How does a binder cover greasy side chains while satisfying the charges and backbone groups beside them? That was the problem posed by this site on a bacterial cupin domain-containing protein, and the binder was a nanobody. All structures and binding effects here were predicted by computer, and experiments might tell a different story.

Target: MKTAHLDDMIKGWFVGAFSPTALISDACEVAVKRYKAGDREASHYHRVATEVTLILEGTVRMAGKEWGAGDIVVLEPGDITDFEALTDAVNVVVKTPSVPNDKFLTGV

Starting nanobody: EVQLVESGGGLVQPGGSLTLSCAASGSTFRLEGMAWYRQAPGKKRELVAGIDDDGNKTYMDSVKGRFTISRDNAKNSVYLQMNSLRAEDTAVYYCAAIVDFKGWDEEWFEYWGQGTLVTVSS

Folding the sequences together gives this model.
């Protein structure tokens, strides 16, 4: 049995093809992301990975729509989104596979 | 597209000091990870120091206490203050950055500068 703590992970990423993690794997990467109201991420897409974002707490804006607790947003390769936390928020993010150099910024 | 430009390299005597600077352009968002790597002739490129956008820092053992990394999040600029320089610090120093920081593994860094030469010689 192995154990870890989320506070020791970089940016909430606890599974993936990087370190430190609870599980090193190229099959997927998994994070718990904590946001303060007003936090933003740039418009982007992935070429290879599918990104699944569960909104666990709070309200966020993604792909032109607001999402609340319990909502799951699936971004397939080529789907474009930005991100804004409208309240303090907690997300669970799964990306599959875990590959470097797969985030492509759009606009601005 | 993000572009990184290093400056501040040069020739310095042992025991001397240099400050390296790296400016990012073409970014309207915060780069989560920024780092300095170096490559001496005939050696693999190695992490010297890294800093994330929360201010968490890492250093290779041989530079701890001599080098200090810092950043200006508003400018996406990263700096390396190098004190008590030694001959073994001679290398080309590269600025590197990543949007989604997941650790210091070199292969995850997406953006790289062209490098600035630091020579420590009497």
């Amino acid at each position: 049995m192995k154990t870890a703590h989320l506070d020791d992970m970089i940016k909430g990423w606890f599974v993936g093809a990087f370190s430190p993690t609870a599980l090193i794997s190229d099959a997927c990467e998994v994070a718990v992301k904590r946001y303060k109201a007003g936090d933003r991420e740039a418009s982007h897409y992935h070429r290879v990975a599918t990104e699944v974002t569960l909104i666990l707490e709070g309200t966020v804006r993604m792909a032109g729509k607001e999402w609340g607790a319990g909502d799951i947003v699936v971004l397939e390769p080529g789907d474009i989104t930005d991100f804004e936390a409208l309240t303090d928020a907690v997300n669970v993010v799964v990306k599959t596979p875990s590959v470097p150099n797969d985030k492509f910024l759009t606009g601005v | 597209e993000v572009q990184l430009v290093e400056s501040g390299g040069g020739l310095v005597q042992p025991g001397g000091s240099l400050t390296l600077s790296c400016a990012a352009s073409g970014s309207t968002f915060r780069l989560e990870g920024m780092a300095w790597y170096r490559q001496a002739p005939g050696k693999k490129r190695e992490l010297v120091a890294g800093i994330d956008d929360d201010g968490n820092k890492t250093y290779m053992d041989s530079v701890k206490g001599r080098f200090t990394i810092s950043r200006d999040n508003a400018k996406n600029s990263v700096y390396l203050q190098m004190n008590s320089l030694r001959a073994e610090d001679t290398a080309v120093y590269y600025c590197a950055a990543i949007v989604d920081f997941k650790g210091w593994d070199e292969e995850w860094f997406e953006y790289w500068g062209q490098g600035t030469l630091v020579t420590v010689s009497s």

Each trial mutated the parent, the best nanobody so far.

## Trial 1

We begin in the binder's CDR3 loop, with Asp100 to Arg, Trp108 to Gly and Phe109 to Val. Asp100 had formed a salt bridge with target Lys103, and Phe109 had grazed target Asn101. Trp108 had rested against target Ala17, Phe18, Val99 and Pro100, hydrogen-bonding to the Ala17 backbone.

The predicted loss was large, and the nanobody could not be placed reliably. Charge reversal and ring removal were both plausible causes.

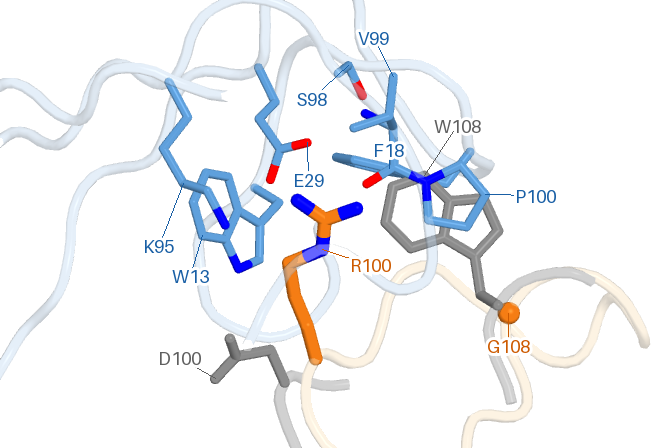
Asp100 to Arg and Trp108 to Gly, overlaid on the parent's pose near target Phe18 and Pro100, with old side chains gray, new ones orange and target residues blue. Throughout, dashed lines are the polar contacts of just the one model drawn; the discussion ignores those that don't recur across predictions.

## Trial 2

Next came Phe29 to Leu, Val99 to Asn and Trp108 to Tyr. Binder Phe29, in CDR1, had touched target Ala42 and Leu105, binder Val99 had skimmed target Lys103 and Leu105, and the tryptophan had covered the patch around target Phe18.

Together they gave a predicted loss. Tyrosine made backbone hydrogen bonds but stopped packing against target Ala17 and Val99, and binder Asp100 lost its salt bridge. Poorer coverage may have contributed.

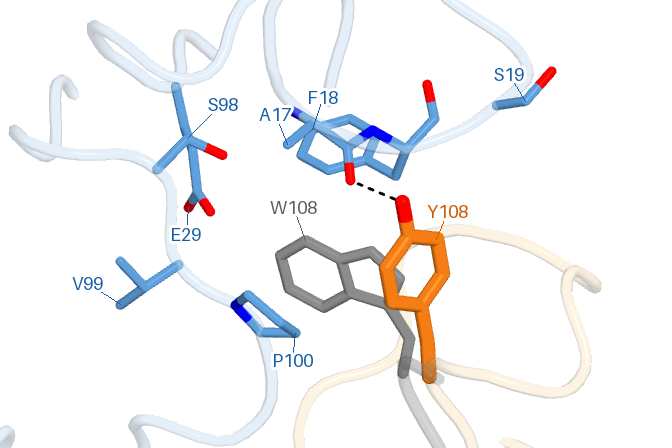
Trp108 to Tyr, beside target Ala17, Phe18 and Pro100.

## Trial 3

Phe109 to Leu changed a CDR3 residue that only brushed target Asn101. This brought a predicted gain and became the parent. Leucine made equally little contact, while binder Phe29 picked up target Arg40. The local contacts did not explain the gain.

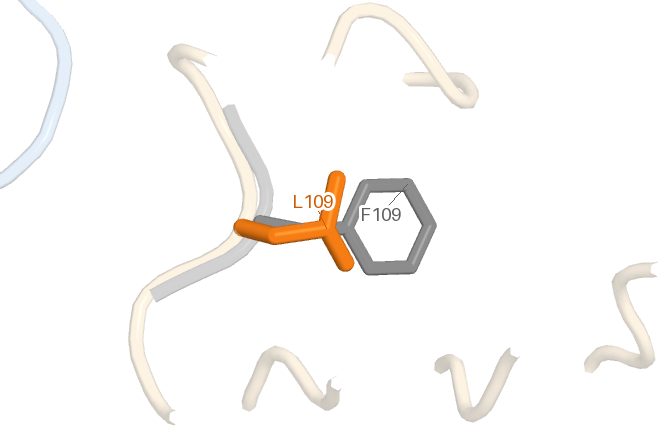
Phe109 to Leu, with no target residue near enough to draw.

## Trial 4

Ser27 to Leu accompanied Val99 to Tyr and Trp108 to Leu. The CDR1 serine had lacked a steady partner, the valine had met target Leu105, and the tryptophan had spanned its patch.

A predicted loss followed. Binder Leu27 stayed unengaged, and Tyr99 hydrogen-bonded to the backbone of target Ala42. Binder Leu108 kept only target Phe18, a retreat that probably outweighed the new bond.

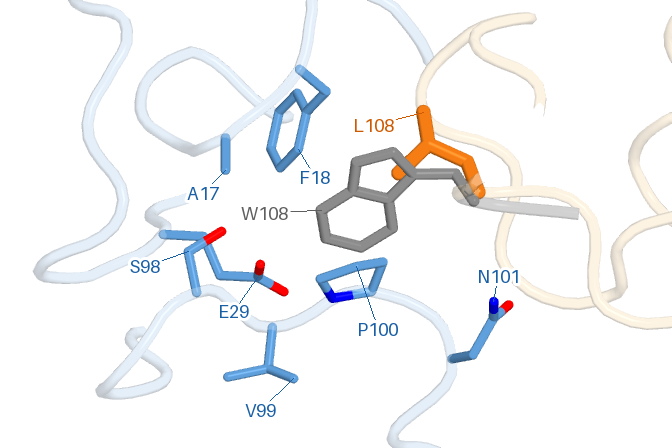
Trp108 to Leu, facing target Ala17, Phe18, Val99 and Pro100.

## Trial 5

Gly103 to Thr added a side chain where CDR3 had lightly touched target Ile10 and Ser19. The result was a predicted gain, and the mutation was kept.

Threonine lay against target Phe18 and hydrogen-bonded to the Ser19 backbone, as binder Asp105 now did too. Binder Asp100 switched its salt bridge from target Lys103 to Lys95. With both a methyl and a hydroxyl, threonine seemed to suit this mixed surface.

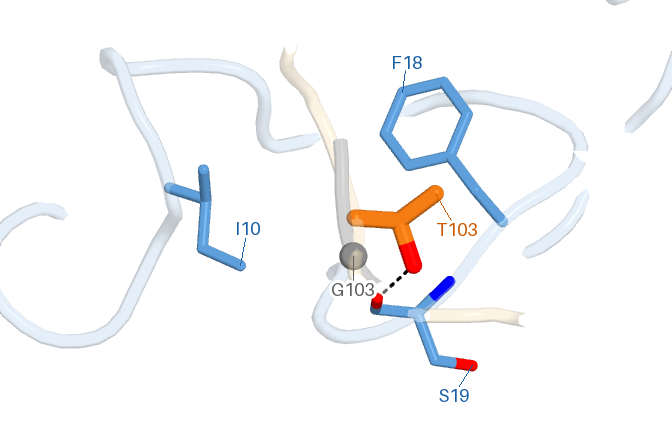
Gly103 to Thr, near target Ile10, Phe18 and Ser19.

## Trial 6

Here CDR3 received Lys102 to Pro, Asp105 to Glu and Glu110 to Ala. The lysine had lain along target Trp13 and Phe18, pairing with Glu29 despite nearby Lys95. The aspartate had bonded to target Ser19, and the glutamate had grazed target Asn101.

This produced a large predicted loss. Binder Glu105 preserved the hydrogen bond and proline kept the aromatic contacts, leaving the broken salt bridge as one likely cause.

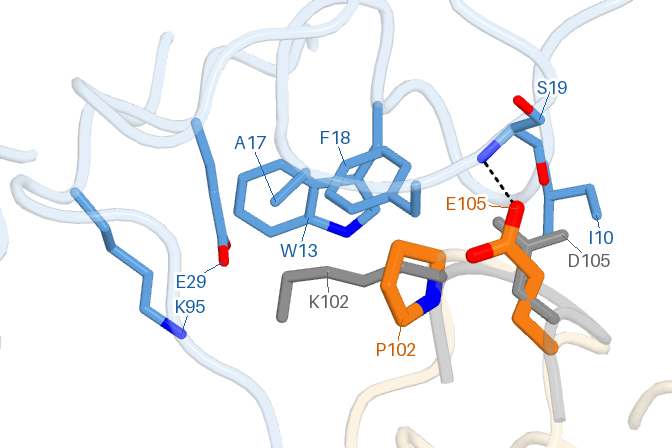
Lys102 to Pro and Asp105 to Glu, with target Trp13, Phe18, Ser19 and Glu29.

## Trial 7

Trp108 to Glu, alone, replaced the ring covering target Ala17, Phe18, Val99 and Pro100. It registered a predicted loss. Glutamate made only glancing contacts, presumably because a charged, smaller side chain matched this nonpolar patch poorly.

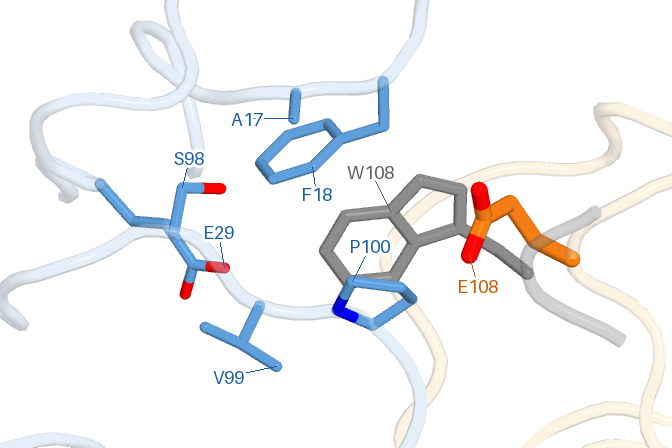
Trp108 to Glu, opposite target Phe18, Val99 and Pro100.

## Trial 8

Leu31 to Phe enlarged a CDR1 residue with no lasting target contact. Predicted binding was essentially unchanged, and the parent stayed. Phenylalanine found no partner either, so its bulk apparently went unused.

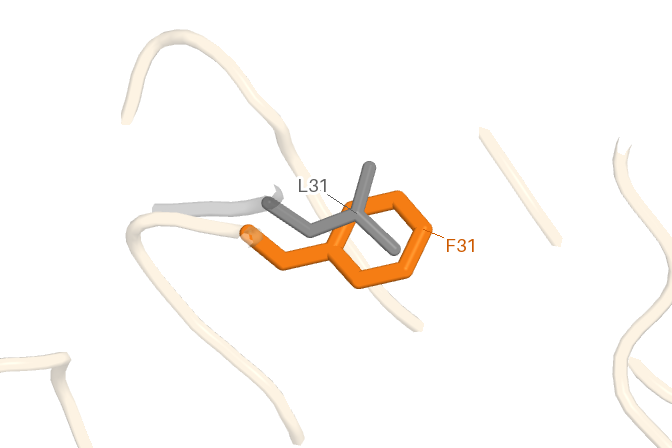
Leu31 to Phe, with no target residue within drawing range.

## Trial 9

Asp105 to Gly removed the side chain from a residue bonded to the backbone of target Ser19. The outcome was a predicted loss. Glycine held no steady contact, suggesting that the bond mattered, though a looser loop could also have hurt.

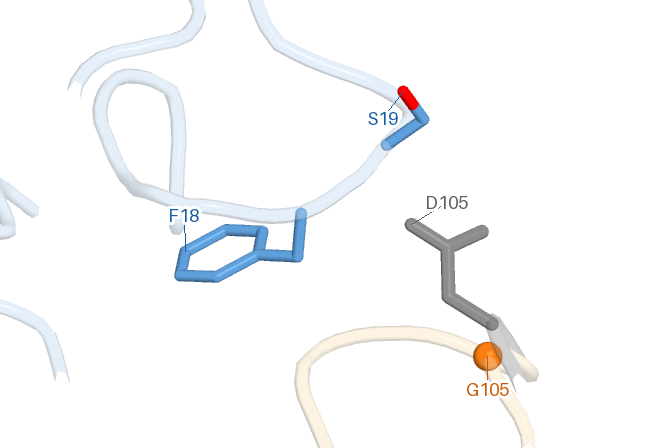
Asp105 to Gly, beside target Phe18 and Ser19.

## Trial 10

Lys102 to Pro now came by itself, replacing the partner of target Trp13, Phe18 and Glu29. It caused a predicted loss, smaller than in trial 6, so the other mutations there probably added harm.

Proline again touched both rings without the salt bridge. The missing charge offered one explanation, and proline's constrained backbone another.

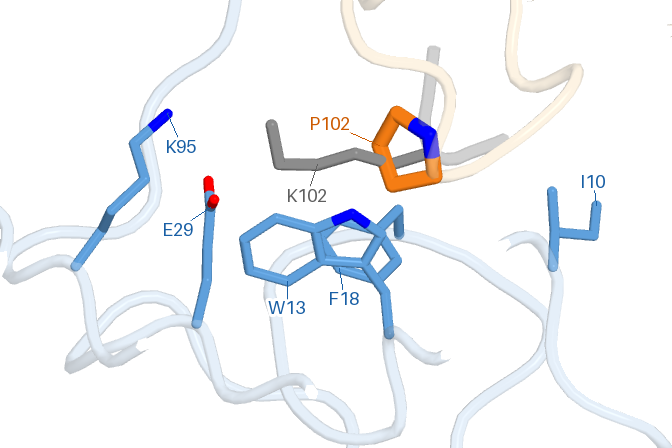
Lys102 to Pro, among target Trp13, Phe18, Glu29 and Lys95.

## Trial 11

Asp105 to Asn neutralized the residue bonded to the backbone of target Ser19. Predicted binding held about level, and the parent kept aspartate. Asparagine still hydrogen-bonded to that serine, suggesting that bonding mattered more than charge.

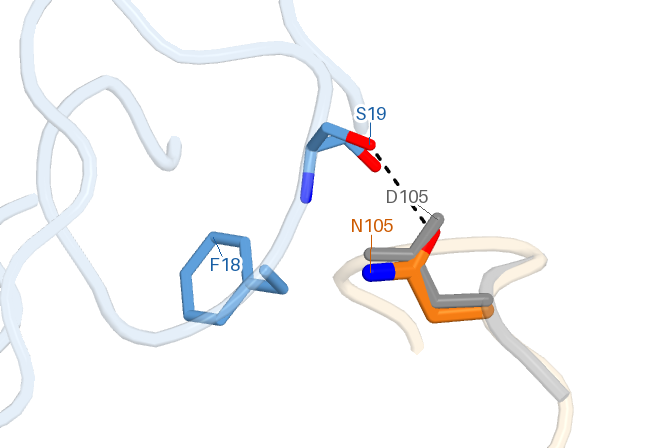
Asp105 to Asn, next to target Phe18 and Ser19.

## Trial 12

Val99 to Tyr, Phe101 to Leu and Glu110 to Ala arrived together in CDR3. On the target, the valine had touched Leu105, the phenylalanine Ile10 and Lys11, and the glutamate, faintly, Asn101.

A predicted gain carried all three forward. Their contacts changed little, while binder Glu32 gained contact with target Lys11 and binder Asp100 lost its bridge to target Lys95. The contacts gave no clear explanation, and no single mutation could take the credit.

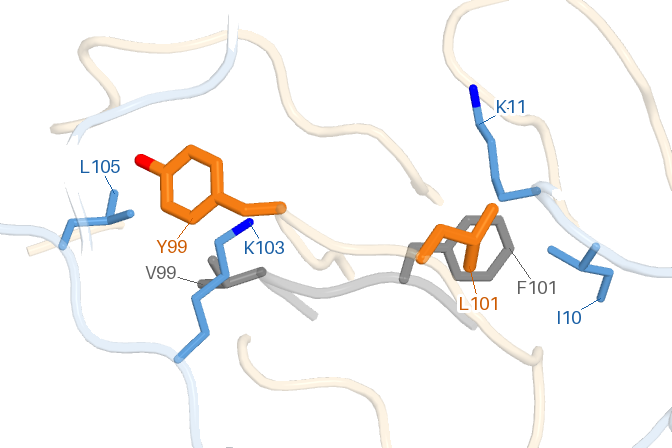
Phe101 to Leu and Val99 to Tyr, with target Ile10, Lys11, Lys103 and Leu105.

## Trial 13

Glu107 to Tyr altered a CDR3 residue whose backbone hydrogen-bonded to target Asn101. It led to a predicted loss. Tyrosine kept that bond and reached target Pro100, but binder Asp105 let go of target Ser19. The added packing may have cost a more useful interaction.

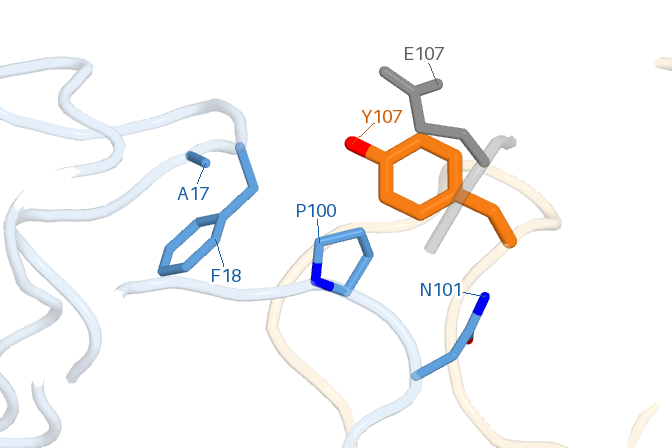
Glu107 to Tyr, near target Pro100 and Asn101.

## Trial 14

Leu101 to Ser shortened the side chain resting on target Ile10 and Lys11. A predicted loss resulted. Serine scarcely reached them, and binder Glu32 also lost its contact with that lysine. Leucine, like phenylalanine before it, probably supplied needed nonpolar bulk.

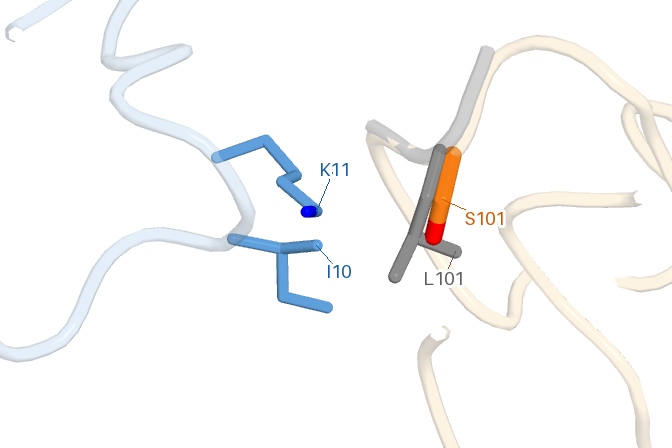
Leu101 to Ser, facing target Ile10 and Lys11.

## Trial 15

Glu32 to Tyr joined Asp105 to Tyr and Ala110 to Ser. The CDR1 glutamate had touched target Lys11, near the like charge of target Glu41. The aspartate had bonded to target Ser19, and the alanine had brushed target Asn101.

The predicted loss was large. The nanobody shifted, none of the new residues held a steady contact, and binder Phe29 left target Ala42. Either bulky tyrosine might have disturbed the fit.

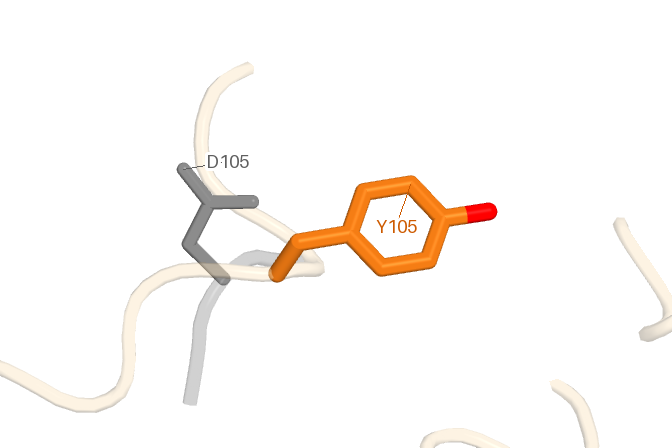
Asp105 to Tyr, with the parent overlaid on the new pose and no target residue close enough to draw.

## Trial 16

Asp105 to Tyr then stood alone, again replacing a partner of target Ser19. This sufficed for a large predicted loss, with no dependable binding pose. Since glycine had cost less in an earlier parent, the ring probably caused crowding beyond the loss of a bond.

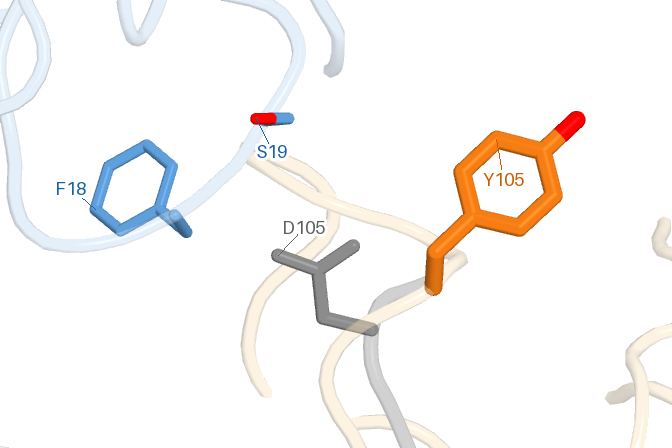
Asp105 to Tyr, overlaid on the parent's pose beside target Phe18 and Ser19.

## Trial 17

Phe29 to Leu, Tyr99 to Phe and Trp108 to Asp changed the residues touching target Ala42, Leu105 and the Phe18 patch, respectively. The combination suffered a large predicted loss.

The first two kept their partners, but the new aspartate only grazed target Asn101, and binder Asp105 lost its hydrogen bond. Uncovering the nonpolar patch was the likeliest cause.

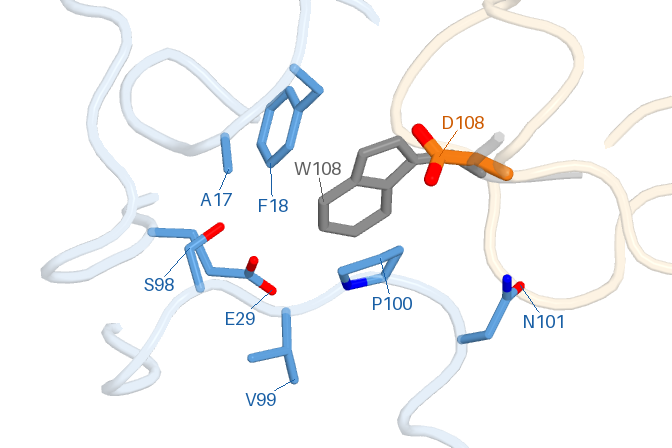
Trp108 to Asp, opposite target Phe18, Val99, Pro100 and Asn101.

## What the predictions favored

The best design came from trial 12 and showed a large predicted gain over the start. It carried Val99 to Tyr, Phe101 to Leu, Gly103 to Thr, Phe109 to Leu and Glu110 to Ala.

Final nanobody: EVQLVESGGGLVQPGGSLTLSCAASGSTFRLEGMAWYRQAPGKKRELVAGIDDDGNKTYMDSVKGRFTISRDNAKNSVYLQMNSLRAEDTAVYYCAAIYDLKTWDEEWLAYWGQGTLVTVSS

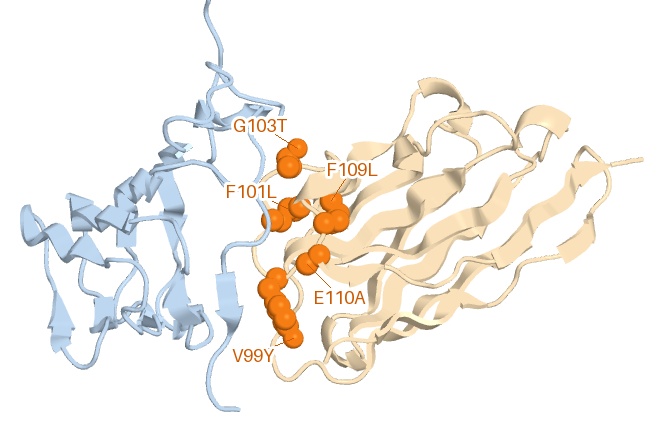
The final complex, with the target pale blue, the binder pale orange and the mutated side chains as orange spheres.

CDR3 carried most of the interface. There, the predictions favored a broad tryptophan at 108 over the target's Phe18 patch, a nonpolar residue at 101 against target Ile10 and Lys11, and lysine at 102 paired with target Glu29. Beside target Ser19, they preferred compact hydrogen-bonding residues: threonine at binder position 103 and aspartate or asparagine at 105. Leucine was favored over phenylalanine at binder position 109, for unclear reasons. In CDR2, Asp53 and Asp54 formed salt bridges with target Lys11 but were never varied.

The predictions argued against shrinking or charging binder position 108, and against serine at 101, proline at 102, glycine at 105, and tyrosine at 107 or, especially, 105.